The starting design is an antibody Fv that sits across helices and neighbouring loops of its target, a CoA-binding domain-containing protein.

Target sequence: MTFINPSNEEIYSILEKAKRIAVVGLSNKPERTSYHVSQVMQSAGYEIIPVNPVLAGQKILGETVYATLQEVPGQIDIVDIFRRSEFLLDIAKEFNKIDADVFWAQLGIEDEETATYLKEHGHQVIMNRCIKIEYGKMNEVK

Starting design: VH: QVQLQESGPGLVKPSETLSLTCTVSGFSISKYAWHWVRQAPGKGLEWLGVIYHDGVTDYNTPFTSRLTISVDTSKNQFSLKLSSVTAADTAVYYCARAEFDYLDHWGQGTLVTVSS VL: EIVLTQSPDFQSVTPKEKVTITCRASQSVVGSLHWYQQKPDQSPKLLIKHASTLHSGIPSRFSGSGSGTDFTLTINSLEAEDAATYYCQQTLQLPYTFGQGTKLEIK

Every structure and effect on binding here is a prediction, presumably a reasonable guess, and none is measured. Numbering runs sequentially along each chain, with H: marking the heavy chain, L: the light chain and no prefix the target.

On the heavy chain, H:His53 hydrogen-bonds to Asn128, while H:Asp54, H:Asp58 and H:Asp101 form salt bridges with Arg129, Lys137 and Lys132, respectively. H:Phe100 rests against Thr33, Val37 and Cys130. On the light chain, L:Val30 and L:Leu92 meet Val40, L:His50 lies against His36, and L:Thr53 touches Glu31. L:Ser32 hydrogen-bonds to Lys132, with L:Gln93 and L:Leu94 beside Gly136 and Lys137.

## H:Asp54 to threonine

What happens when H:D54T removes a negative charge from CDR-H2? Computed binding goes down sharply. The aspartate pairs with Arg129 in a target loop, and threonine, being neutral, cannot make that salt bridge. Its loss is the likely cause, although the mutant has no reliable pose to inspect.

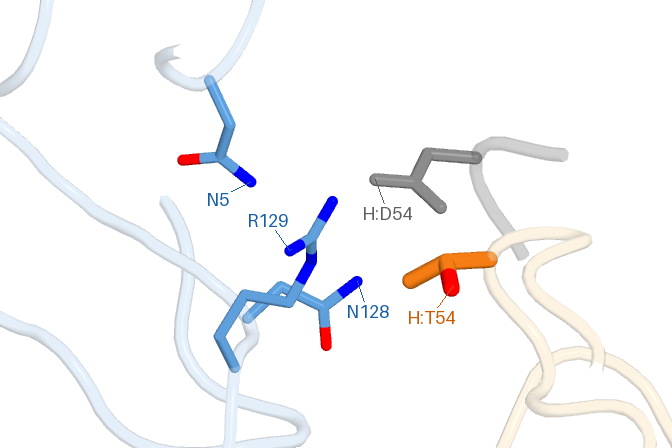
H:D54T, with the old side chain in gray, the new one in orange and the target's Asn5, Asn128 and Arg129 in blue. Only one of the repeated predictions is pictured each time, with dashes for its possible hydrogen bonds; some don't hold up in repeat predictions, and the text doesn't count them.

## H:Glu99 to leucine

How does CDR-H3 take the nonpolar substitution H:E99L? It is predicted to impair binding severely. The glutamate only grazes Leu107, so its target contacts do not explain the result, and the mutant cannot be placed with confidence. Perhaps the glutamate helps shape its own loop.

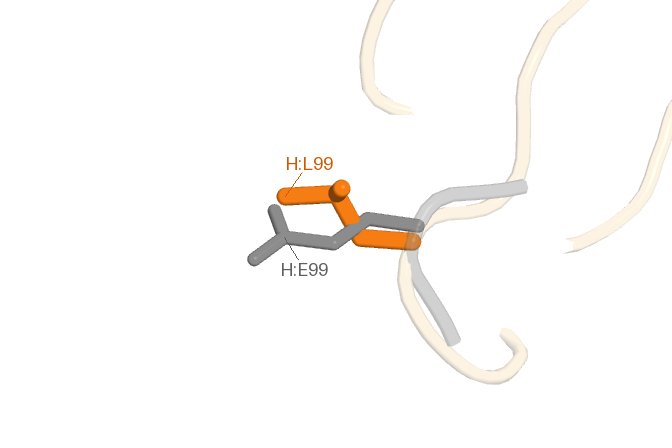
H:E99L, with no target residue near enough to be drawn.

## L:Gln93 to histidine

Does L:Q93H in CDR-L3 make a difference? It is predicted to be harmless but no real help, so the parent sequence stays. Glutamine lies against Gly136, whereas histidine just brushes Glu140. Elsewhere, H:His53 and H:Asp54 gain hydrogen bonds to the backbone of Phe3 and Asn5, H:Asp54 meets Ile4, and L:Val30 leaves Val40. These shifts may roughly cancel.

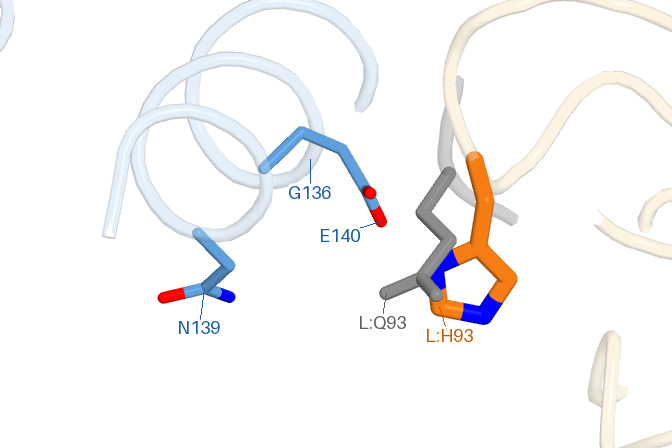
L:Q93H beside the target's Gly136, Asn139 and Glu140.

## H:Phe100 to glutamate

What if H:F100E puts an acid in place of this CDR-H3 ring? The mutant is expected to be a weaker binder. Glutamate still touches Thr33 and adds a hydrogen bond to it, and L:Val30 picks up Gln39, but the contacts with Val37 and Cys130 disappear. A charged group probably suits this largely nonpolar patch poorly.

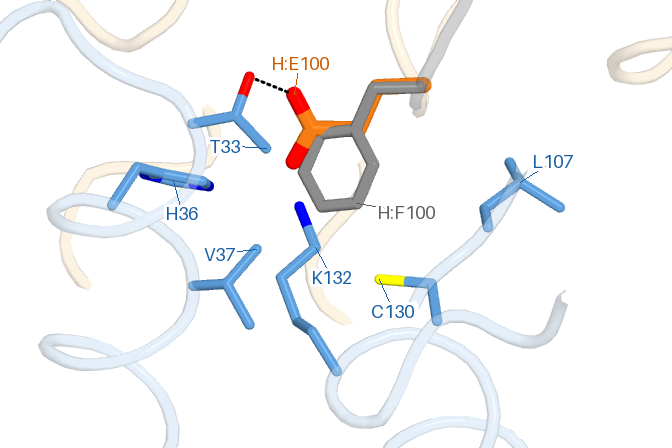
H:F100E among the target's Thr33, His36, Val37, Leu107, Cys130 and Lys132.

## L:Val30 to serine

Can serine stand in for valine in CDR-L1, as L:V30S? The substitution is predicted to be harmful. Valine makes a hydrophobic contact with Val40 on a target helix, which the smaller, polar serine presumably cannot match. Where the mutant sits is uncertain.

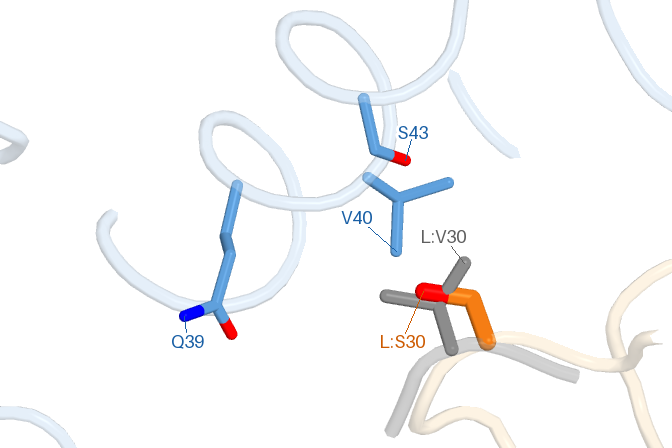
L:V30S next to the target's Gln39, Val40 and Ser43.

## L:Val30 to histidine

What about a larger side chain here, with L:V30H? Computed binding falls steeply. No dependable pose emerges, but a polar ring may be both the wrong shape and the wrong chemistry for the spot where valine meets Val40.

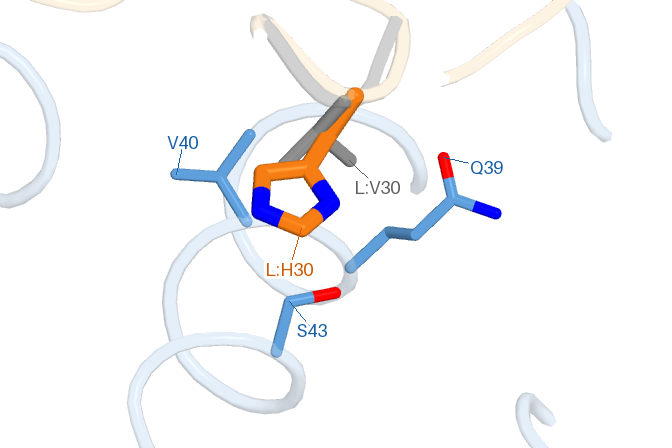
L:V30H laid onto the parent's pose, near the target's Gln39, Val40 and Ser43.

## L:Val30 to asparagine

How does L:V30N, closer to valine in size, fare? This mutant is expected to be a much weaker binder, and its placement is unresolved. Asparagine would offer Val40 an amide where valine offers methyl groups, which suggests that similar size is not enough.

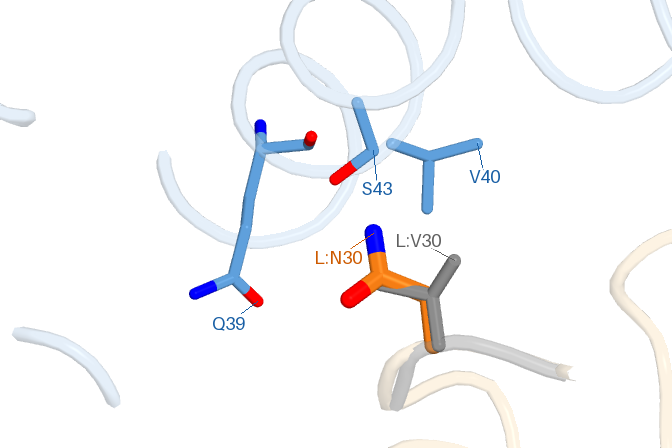
L:V30N overlaid on the parent's pose, with the target's Gln39, Val40 and Ser43.

## H:Asp58 to tyrosine

What does an aromatic ring do in CDR-H2, as H:D58Y? It is predicted to impair binding greatly. Aspartate lies against Lys137 and pairs with its charge, while the mutant finds no convincing position. Tyrosine's bulk may be the trouble, though this substitution alone cannot separate added size from lost charge.

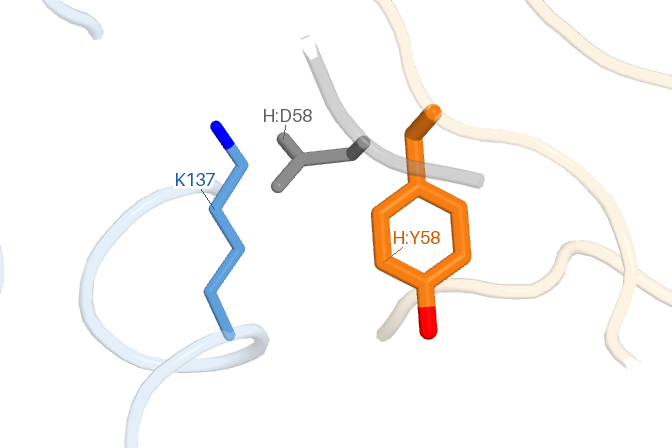
H:D58Y beside the target's Lys137.

## H:Glu99 to glycine

What follows when H:E99G removes this CDR-H3 side chain entirely? Computed binding goes down, though less than with leucine, and the pose becomes uncertain. The faint contact with Leu107 again explains little. That such different replacements both do worse is consistent with a structural role for the glutamate.

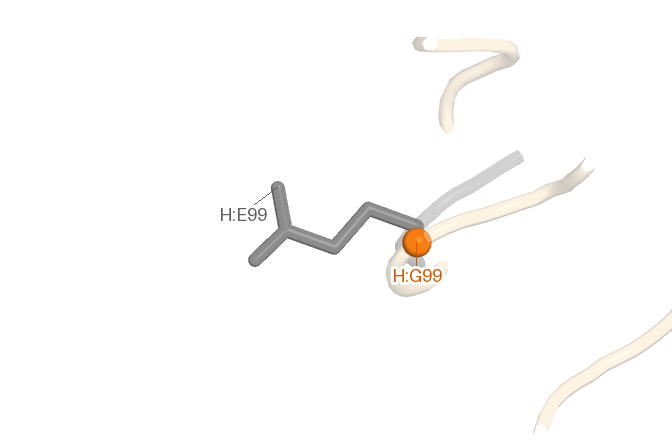
H:E99G, with no target residue within drawing distance.

## L:Ser32 to glycine

How does CDR-L1 respond to L:S32G? The mutant is expected to bind more weakly. Serine hydrogen-bonds to Lys132, whereas glycine has no hydroxyl and tends to loosen a loop. Either could matter, and there is no trustworthy structure of the complex to tell them apart.

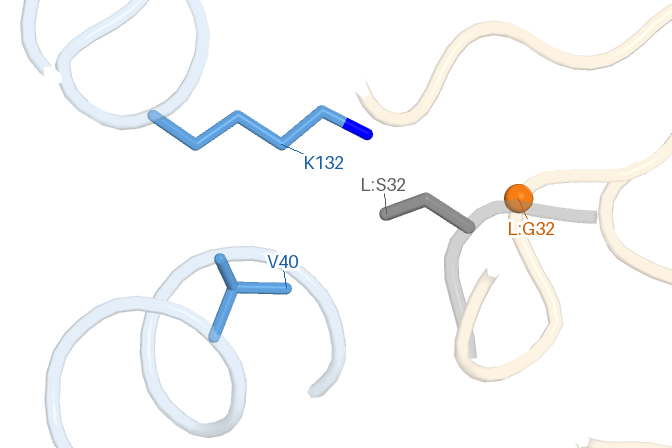
L:S32G near the target's Val40 and Lys132.

## H:Val56 to serine

What comes of making CDR-H2 more polar with H:V56S? The substitution is predicted to improve binding, and the mutant becomes the parent sequence. Valine hardly reaches Arg129, and serine has no consistent target contact in this mutant. Nearby, however, H:Tyr52 now leans on Lys137 and H:His53 hydrogen-bonds to the backbone of Asn128, while H:Asp58 loses its packing against Lys137. The benefit seems indirect, perhaps from letting the loop settle differently.

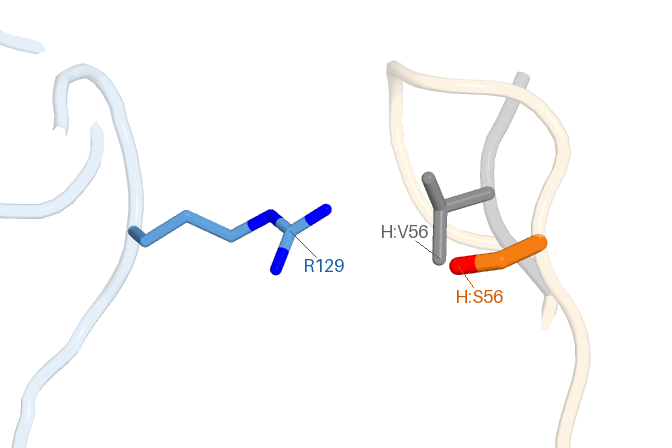
H:V56S beside the target's Arg129.

## L:Val30 to phenylalanine

Does a larger hydrophobic residue, L:V30F, suit CDR-L1? It is predicted to impair binding relative to the new parent sequence. There, valine touches Val40 and Ser43, whereas phenylalanine touches Ser43 and Ala44. L:Leu92 also loses Val40, and L:Thr53 loses Glu31. The ring appears to nudge the light chain out of its fit along the helix.

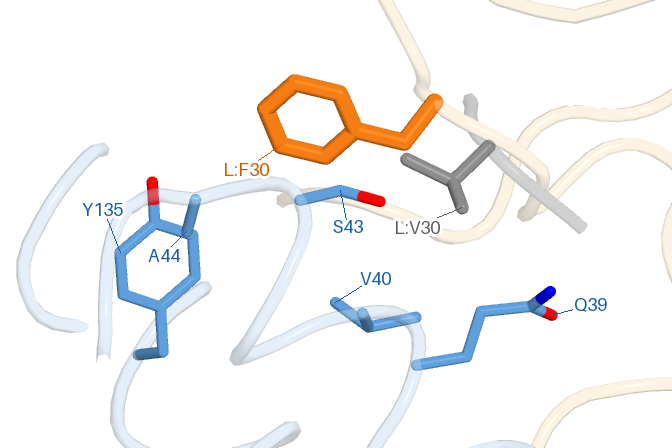
L:V30F with the target's Gln39, Val40, Ser43, Ala44 and Tyr135.

## H:Phe100 to glycine

What if H:F100G takes the CDR-H3 ring away altogether? Computed binding drops a long way. In the parent sequence, phenylalanine covers Thr33 and Cys130. The mutant has no well-defined pose, but glycine presumably leaves that patch bare and makes the loop more flexible.

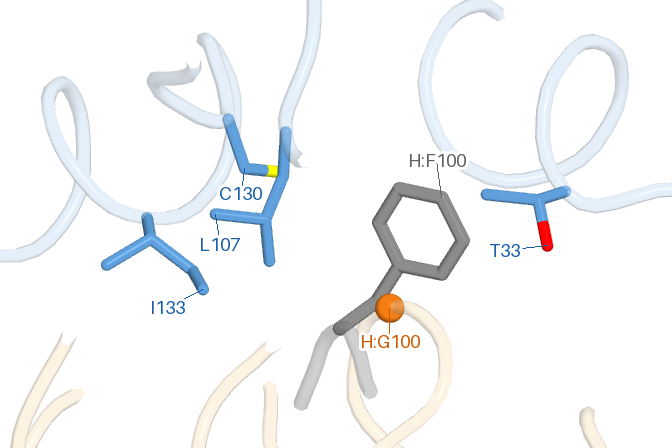
H:F100G near the target's Thr33, Leu107, Cys130 and Ile133.

## H:Phe100 to leucine

And what does H:F100L do at the same position? This mutant is expected to be a stronger binder, and the substitution joins H:V56S in the parent sequence. Leucine keeps the contact with Cys130 and gives up Thr33, so the contacts alone do not account for the gain. Taken with the glutamate and glycine results, it suggests that the patch prefers a hydrophobic side chain and accommodates leucine more easily than a rigid ring.

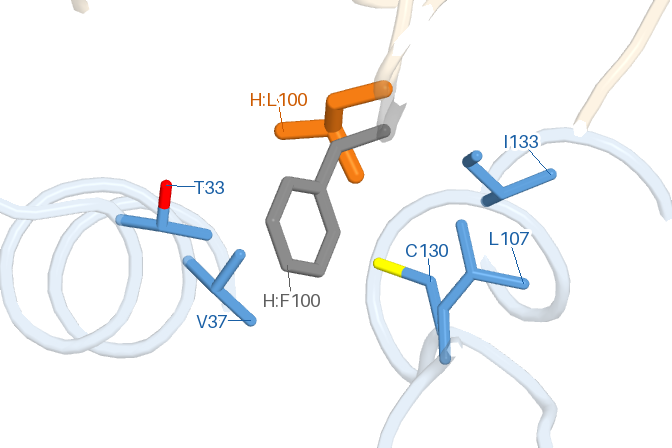
H:F100L among the target's Thr33, Val37, Leu107, Cys130 and Ile133.

## H:Asp101 to lysine

What is the effect of reversing a CDR-H3 charge with H:D101K? It is predicted to be very harmful. Aspartate forms a salt bridge with Lys132, and lysine would bring a positive charge to that same partner. Repulsion in place of attraction is the natural reading, though the mutant's position remains unclear.

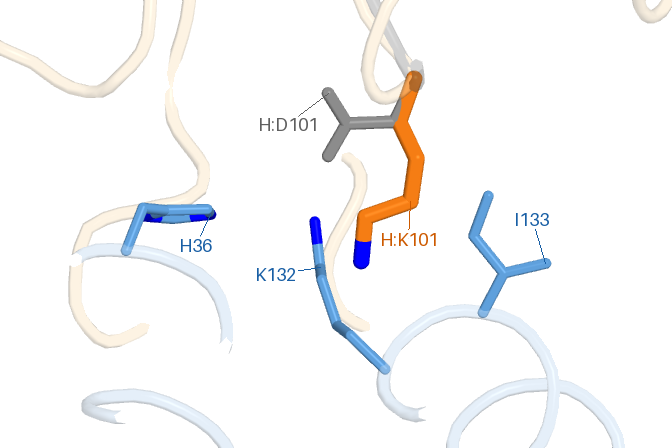
H:D101K laid onto the parent's pose, beside the target's His36, Lys132 and Ile133.

## H:Asp58 to serine

How does a small, neutral residue do in CDR-H2, as H:D58S? Computed binding goes up substantially, and the substitution is carried forward. In the parent sequence, the aspartate by now only skims Lys137, whereas serine hydrogen-bonds to Glu140. H:Asp54 gains a salt bridge with Lys137 and packs against Arg129, though it also comes near the like charge of Glu134. Serine probably suits acidic Glu140 better than another acid does, while H:Asp54 looks after the lysine.

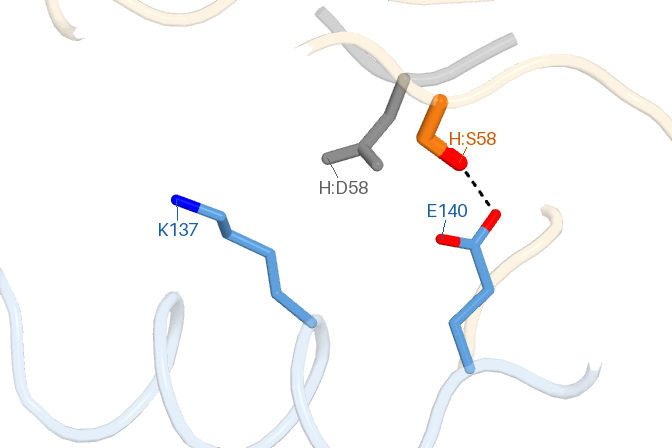
H:D58S with the target's Lys137 and Glu140.

## H:Ser58 to tyrosine

Does the hydroxyl serve as well on a ring, with H:S58Y? The mutant is expected to be a weaker binder, so serine stays. Tyrosine hydrogen-bonds to Tyr12 and lies against Lys137 and Glu140, but the hydrogen bond to Glu140 goes, and L:Leu94 loses its contact with Lys137. As with H:D58Y, the ring may be too bulky for this part of the interface.

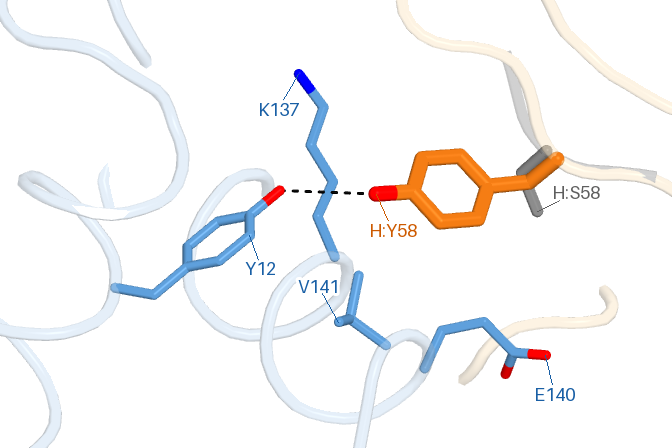
H:S58Y near the target's Tyr12, Lys137, Glu140 and Val141.

## What this target wants

The best design of the series carries H:V56S, H:D58S and H:F100L. It is predicted to bind much more strongly than the starting design, and its interface is modelled with confidence.

Final design: VH: QVQLQESGPGLVKPSETLSLTCTVSGFSISKYAWHWVRQAPGKGLEWLGVIYHDGSTSYNTPFTSRLTISVDTSKNQFSLKLSSVTAADTAVYYCARAELDYLDHWGQGTLVTVSS VL: EIVLTQSPDFQSVTPKEKVTITCRASQSVVGSLHWYQQKPDQSPKLLIKHASTLHSGIPSRFSGSGSGTDFTLTINSLEAEDAATYYCQQTLQLPYTFGQGTKLEIK

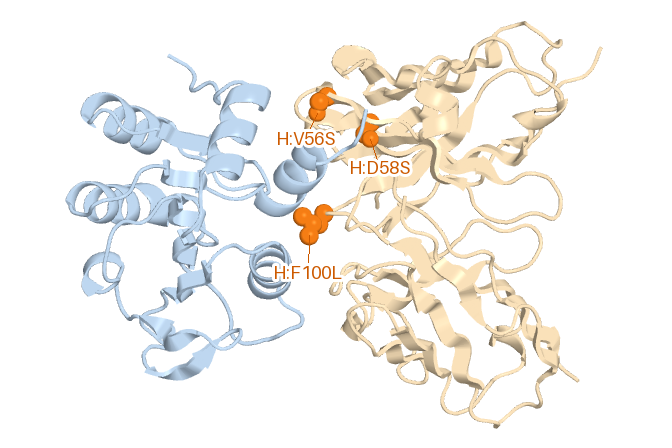
The whole final complex, with the target in pale blue, the binder in pale orange and the side chains that differ from the start as orange spheres.

The predictions favor acids that pair directly with the target's basic residues: H:Asp54 with Arg129 and Lys137, and H:Asp101 with Lys132. At heavy positions 56 and 58 they favor small, neutral hydrogen-bonding residues. In the final model, H:Ser56 bonds to Lys137 and H:Ser58 to Glu140, while L:Ser32 plays a similar part at His36 and Lys132.

The nonpolar patches appear to want moderately sized aliphatic side chains, with H:Leu100 against Cys130 and L:Val30 against Gln39, Val40 and Ser43. H:Tyr52, H:His53, L:His50, L:Thr53, L:Leu92 and L:Leu94 complete the interface, though no substitution tests them.

The predictions argue against neutralizing H:Asp54, reversing the charge of H:Asp101 or stripping L:Ser32 of its side chain. They also disfavor tyrosine at heavy position 58, glycine or an acid at heavy position 100, and polar or bulky residues at light position 30. H:Glu99 looks worth keeping too, even though it scarcely reaches the target.